Substitutions in a minibinder against UPF0235 protein H7X97_09920

The target is UPF0235 protein H7X97_09920 from Verrucomicrobiota.

Target sequence: MFSFLQSHPDGVYLTVKVQPRSSSNQIGAPIGNALKIKVTAPPVDSAANQAVIEILSRRLDCPKSMIRLVNGQTSRIKTVYIQEFTVEMVVERLNLKAGPDSDEVPKETGGR

Starting minibinder sequence: SAIRRFLERMKRRLAERPEISEETKARYANQRAEHLGGGLISVERAERMFRMFERFYAEKAAAQ

In silico complex, binder last:
Amino acid sequence: MFSFLQSHPDGVYLTVKVQPRSSSNQIGAPIGNALKIKVTAPPVDSAANQAVIEILSRRLDCPKSMIRLVNGQTSRIKTVYIQEFTVEMVVERLNLKAGPDSDEVPKETGGR
Amino acid sequence: SAIRRFLERMKRRLAERPEISEETKARYANQRAEHLGGGLISVERAERMFRMFERFYAEKAAAQ
């Protein structure tokens, strides 16, 4: 469905791109192979990692313990694992618009 | 077997939820059977996932 969501046997991997030093913590639009997440904290800090988990916990309406940062602890590109969710549940909770053209393989857009 | 008992219970519980489309029920059940049969998830994990799945659709139905 979305390239930044990957179904796995007991959960979903979600790839996010952190936009740091924003005015508020919020979920942004899909961009390339990632979902943009705006945070107020610097991106390389544990505060940014906690903000990502907290935003997702709130939007998914699930305990933070079900959301693990798997990769990208010091990177703007982070991968989280959301336990016990299906891709469909994540799409609904994050209010992602699922249309025919939203199933396309993402392309890189940076001047290639 | 524990896998077979879980799958039978899951299918029975799904049949009791008309708010979930038959397409969604079939897709979910097939995925759980495949992952359990392949040893990719435990029965305990599948039970927790199914409870989350049921809660999600129950909440969605109540909001309508």

All structures and outcomes here are computed predictions, and none comes from an experiment.

The first design makes the binder substitutions R45→Q, M52→R and F56→Y, all in helix 3, and is expected to bind about as well as the start. Originally, R45 pairs with target D10 and E84, M52 rests on target M66, F85 and M89, and F56 covers target M89, E92 and R93. The variant cannot be placed reliably, so any offsetting effects stay hidden. The starting sequence remains the template, the best design so far, on which the next is built.

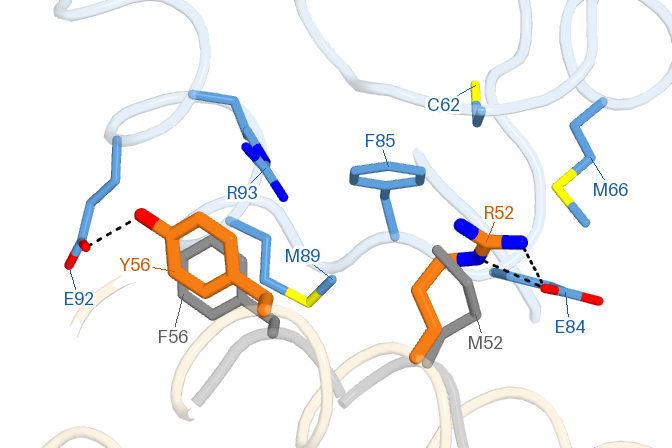
Binder M52→R and F56→Y near target M66, E84, F85, M89, E92 and R93, with old side chains gray, new ones orange and target residues blue. In every panel, a dashed line is a polar contact in that particular model; a bond that most other predictions lack is treated as absent in the text.

R45→E, alone, is predicted to destabilize the complex. The arginine forms salt bridges with target D10 and E84 and a hydrogen bond to target Q83. Where the glutamate sits is uncertain, but a negative charge facing those acidic residues probably turns attraction into repulsion.

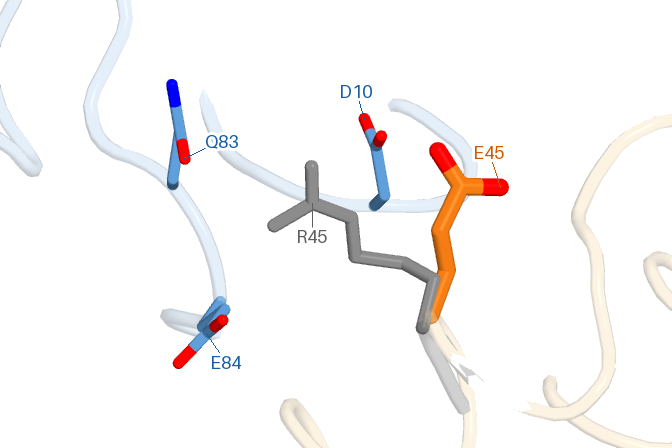
Binder R45→E overlaid on the template's pose, with target D10, Q83 and E84.

In helix 2, R32→P is expected to hurt. The arginine only grazes target P9, so little direct contact is at stake. Proline lacks the backbone amide hydrogen that a helix uses, and it may distort this part of the binder.

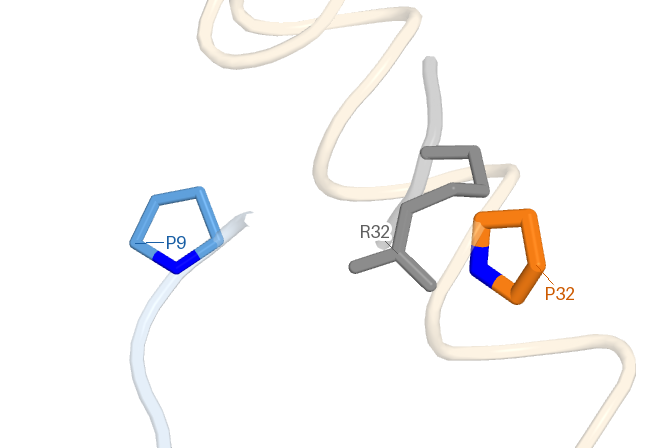
Binder R32→P beside target P9.

R27→A, also in helix 2, is computed to be roughly neutral, and the template keeps its arginine. Alanine cannot make the salt bridge that R27 forms with target E88. That pairing seems to contribute little here, although the variant's binding geometry is unresolved.

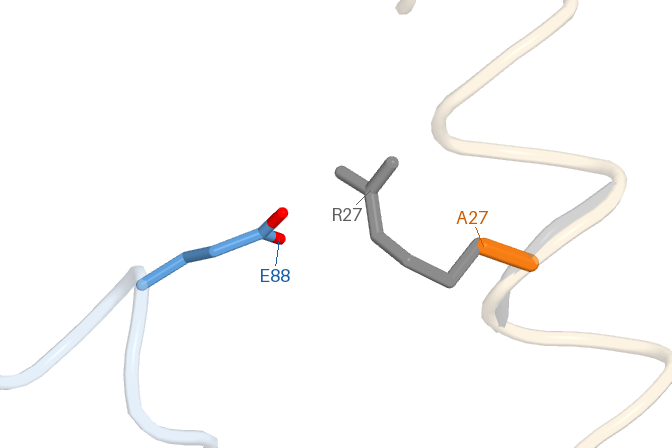
Binder R27→A superimposed on the template's pose, near target E88.

With M52→R by itself, the design is expected to be a stronger binder and becomes the template. Methionine lies against target M66, F85 and M89. Arginine gives up M66, keeps F85 and M89, and adds packing and a salt bridge with target E84. It likely suits this spot because its hydrocarbon stem covers nonpolar surface while its charged tip reaches the neighboring acid. In the first design, the accompanying substitutions apparently masked this benefit.

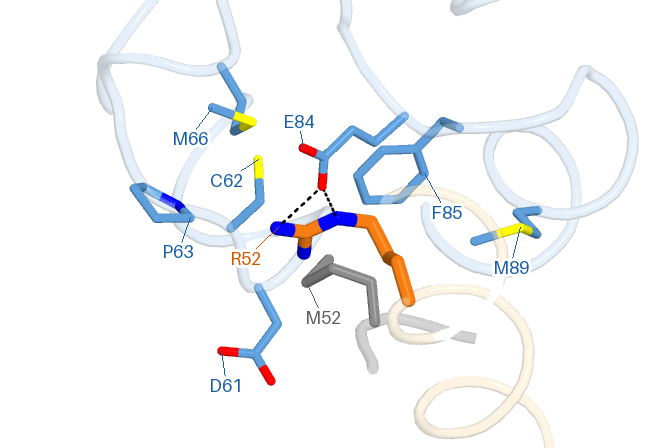
Binder M52→R among target residues including M66, E84, F85 and M89.

Combining R27→N, R48→F and R52→K is computed to be strongly unfavorable. In the template, binder R27 pairs with target E88, while R48 and R52 in helix 3 both pair with target E84. Removing the positive charges at 27 and 48 and shortening the side chain at 52 plausibly weakens the match to this acidic surface, but there is no dependable structure and no way to apportion the loss.

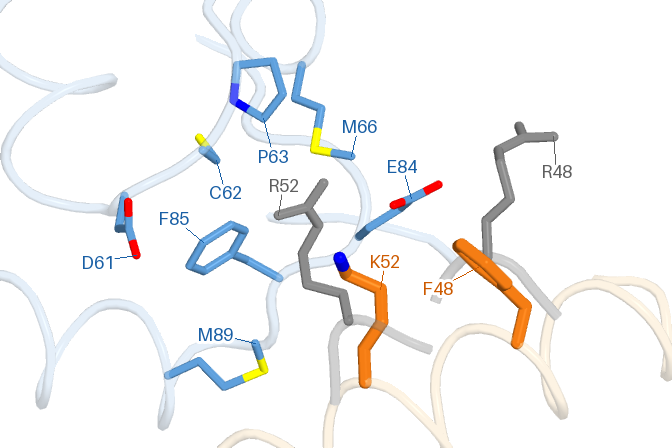
Binder R52→K and R48→F, with target residues including M66, E84, F85 and M89.

The design carrying R32→L, H35→W and F56→D is expected to be a much weaker binder. Binder H35 in helix 2 sits against target P9, with R32 at the fringe of that contact. Tryptophan may be too bulky there, and aspartate at 56 would put a charge beside target M89 and the acidic E92. Both explanations are tentative, since the model settles on no clear arrangement.

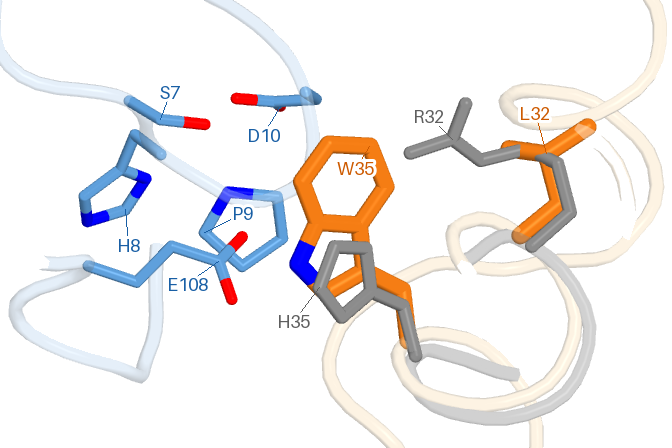
Binder H35→W and R32→L laid over the template's pose, near target S7, H8, P9, D10 and E108.

Together, Y28→R, I41→M and F53→W are predicted to destabilize the complex severely. Beforehand, Y28 in helix 2 leans on target T86, the loop residue I41 contacts target P9 and D10, and F53 in helix 3 just brushes target M89. The new contacts are unknown. Added charge, flexibility or bulk could each upset the fit.

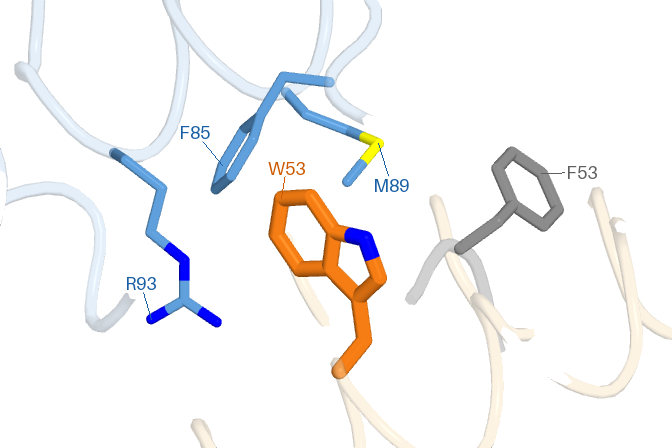
Binder F53→W placed on the template's pose, with target F85, M89 and R93.

The set E8→R, Y28→F and I41→L is expected to help, and all three enter the template. Binder position 8, in helix 1, has no consistent target contact before or after. F28 still meets target T86 without the hydroxyl, L41 still meets target P9 and D10, and binder R48 regains packing against target E84. A subtly better fit or a more positive binder could be responsible, but no substitution is isolated.

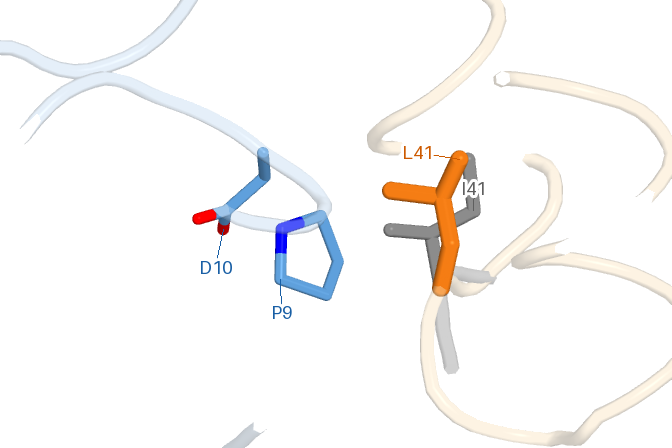
Binder I41→L next to target P9 and D10.

L41→M is computed to be highly unfavorable. Leucine nestles against target P9 and D10, whereas the methionine variant has no trustworthy placement. Since both isoleucine and leucine are accommodated, this loop position may prefer a branched side chain to a flexible, linear one. Methionine may also have contributed to the loss in the earlier design containing it.

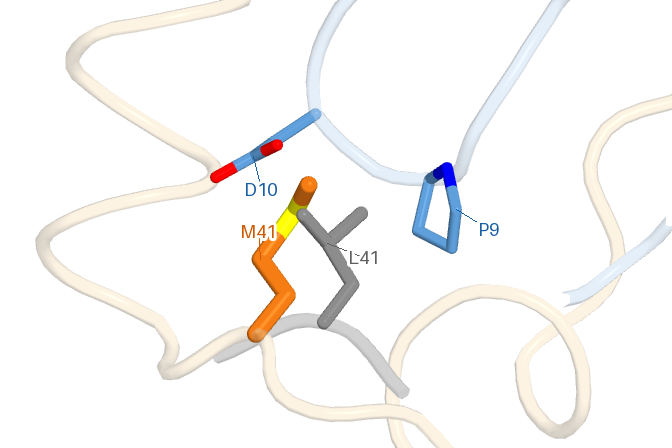
Binder L41→M overlaid on the template's pose, beside target P9 and D10.

R32→L, M49→Y and F56→Y in combination are expected to hurt badly. In helix 3, Y49 keeps the methionine's contacts with target D10 and E84, extends to target F85 and T86, and hydrogen bonds to the F85 backbone. Y56 stays on target M89 but trades packing on target E92 and R93 for a hydrogen bond to E92. L32 skims target P9 and no longer T86, and binder R48 loses its packing on target E84. The lost packing may outweigh the additions, so new hydrogen bonds are no guarantee of a better design.

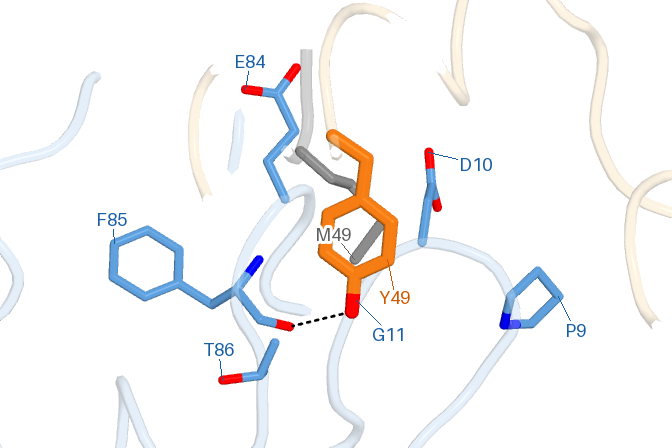
Binder M49→Y with target P9, D10, G11, E84, F85 and T86.

With T24→W, E59→D and K60→E, the design is expected to be a far weaker binder. In the template, T24 in helix 2 hydrogen bonds to target E88. In helix 3, E59 pairs with target R93 while lying near the like-charged target D61, and K60 pairs with target E92. The variant's pose is uncertain, but all these pairings are at risk, and glutamate at 60 could repel E92.

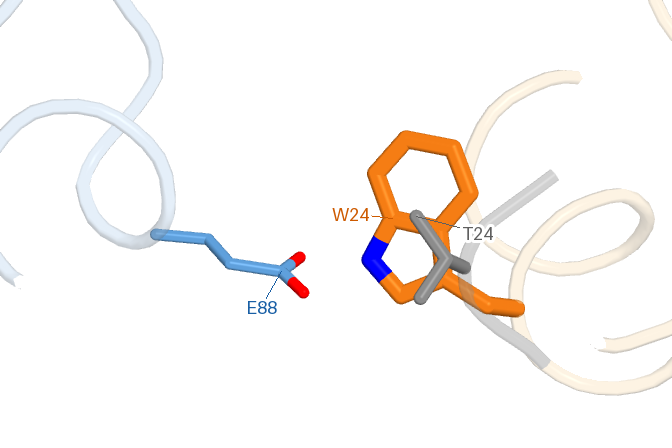
Binder T24→W superimposed on the template's pose, near target E88.

F53→I is predicted to destabilize the complex greatly. The phenylalanine makes only glancing contact with target M89, and the variant cannot be positioned with confidence, so contacts do not explain a loss this large. The ring may support the binder's own helix packing.

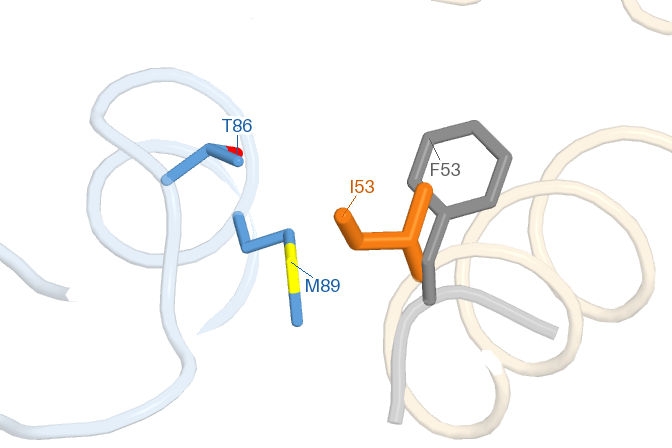
Binder F53→I near target T86 and M89.

On its own, K60→N is computed to be very unfavorable. The lysine forms a salt bridge with target E92, which a short, neutral asparagine cannot reproduce. No reliable structure confirms the cause, but the result fits the earlier loss with glutamate here and suggests that the positive charge matters.

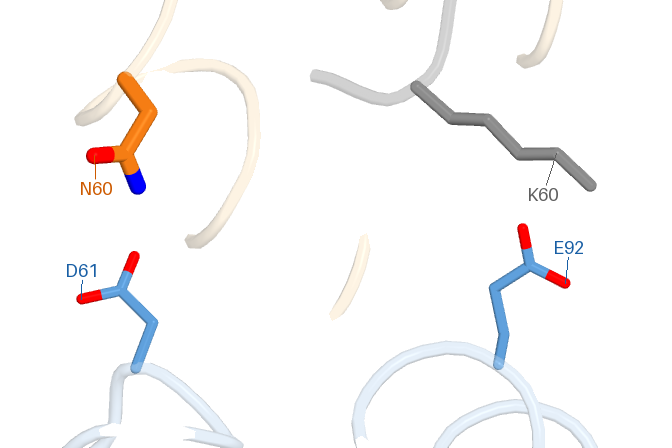
Binder K60→N laid over the template's pose, with target D61 and E92.

R52→K, now alone, is expected to hurt a great deal. Like arginine, lysine lies against target E84, F85 and M89 and forms a salt bridge with E84. Elsewhere, binder R45 gains a salt bridge to target E84, and binder L41 loses target P9. These similar contacts hardly account for the drop. Arginine's broad, flat guanidinium group may provide a fit that charge alone does not.

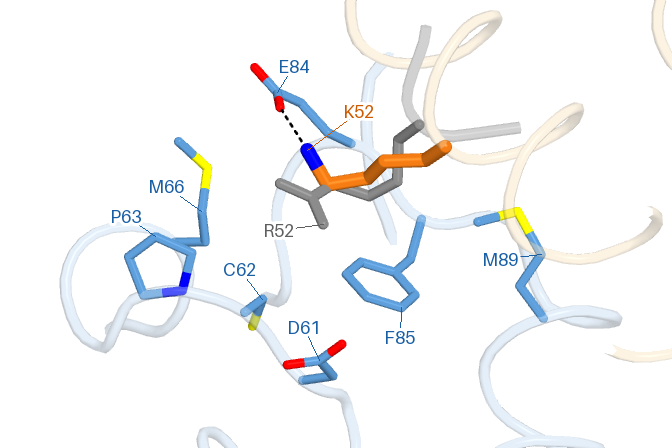
Binder R52→K among target residues including M66, E84, F85 and M89.

F56→I is predicted to stabilize the complex greatly, and this design becomes the template. Isoleucine touches the same target residues as phenylalanine: M89, E92 and R93. Meanwhile, binder R52 exchanges its packing on target E84 for a hydrogen bond to that residue's backbone, and binder L41 leaves target P9. A smaller nonpolar side chain may let helix 3 seat better.

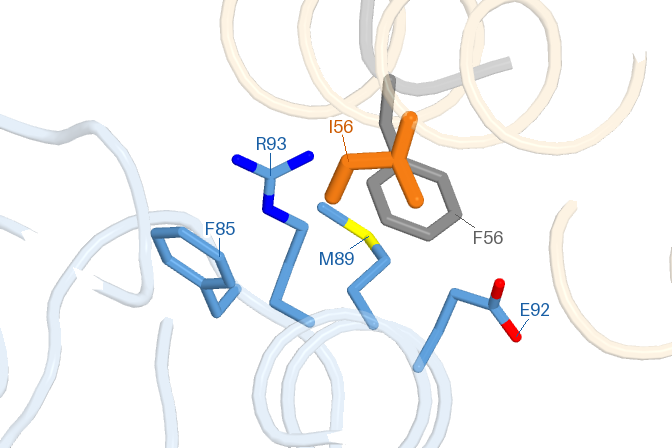
Binder F56→I with target F85, M89, E92 and R93.

The R52→L design is expected to be a much weaker binder. Leucine might still cover target F85 and M89, though its placement is unresolved, but it can offer target E84 neither the salt bridge nor the backbone hydrogen bond. Taken with methionine and lysine, this suggests that the position benefits from arginine's reach, charge and hydrogen bonding together.

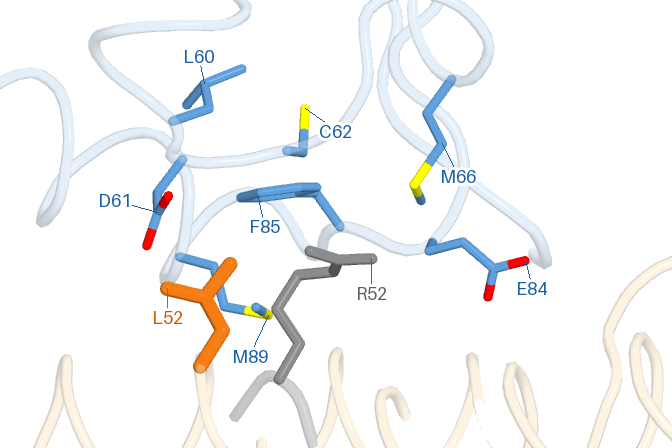
Binder R52→L near target residues including M66, E84, F85 and M89.

In helix 2, Q31→V is computed to be strongly unfavorable. Glutamine scarcely reaches target T86, and the variant yields no credible arrangement, so the contacts leave this unexplained. Valine branches close to the backbone and is less comfortable in a helix, which may contribute.

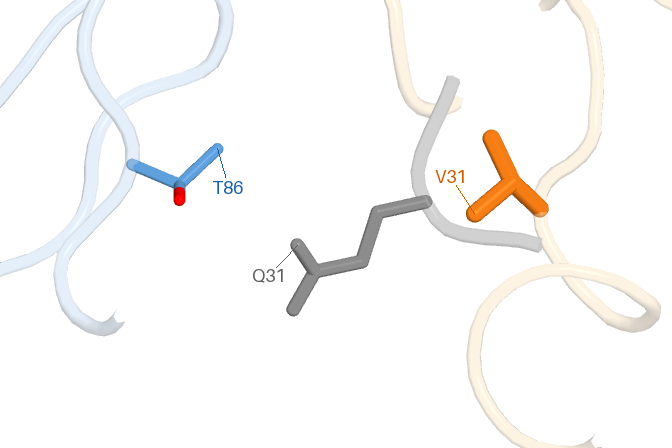
Binder Q31→V placed on the template's pose, beside target T86.

The best design overall carries E8→R, Y28→F, I41→L, M52→R and F56→I, and is expected to be a far stronger binder than the start.

Final sequence: SAIRRFLRRMKRRLAERPEISEETKARFANQRAEHLGGGLLSVERAERMFRRFERIYAEKAAAQ

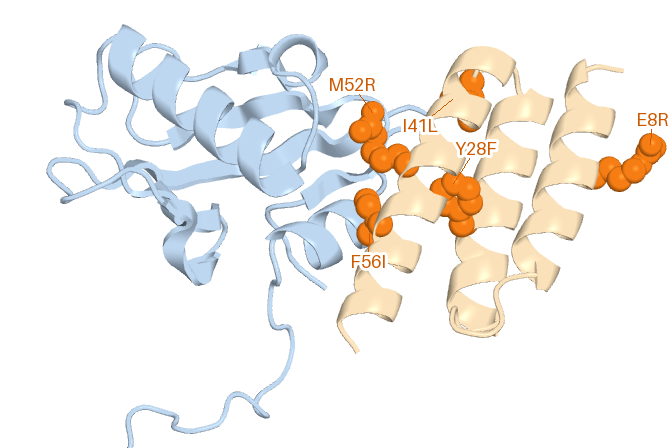
The final complex, with the target pale blue, the binder pale orange and side chains that differ from the start as orange spheres.

The predictions favor a binder whose helix 3 covers the nonpolar patch at target F85 and M89 and meets the surrounding acids with positive charges. The best supported binder choices are arginine at 52, reaching target E84, a compact isoleucine at 56 against target M89, E92 and R93, phenylalanine at 53 on target M89, and lysine at 60 opposite target E92. In the final model, binder R45, R48 and R55 also pair with target D10, E84 and D61 respectively, binder E59 pairs with target R93, and binder M49 lies against target D10 and E84.

Beside that helix, binder H35, L40 and L41 cover the target's P9 and D10 loop, with a branched nonpolar residue preferred at 41. Binder F28 rests on target T86, while the salt bridge from binder R27 to target E88 looks dispensable in the starting design. The predictions disfavor an acid at binder position 45, loss of the positive charge at 60, methionine at 41, isoleucine at 53, and poor helix formers at 31 and 32. They also argue against replacing arginine at 52, even with a residue as similar as lysine.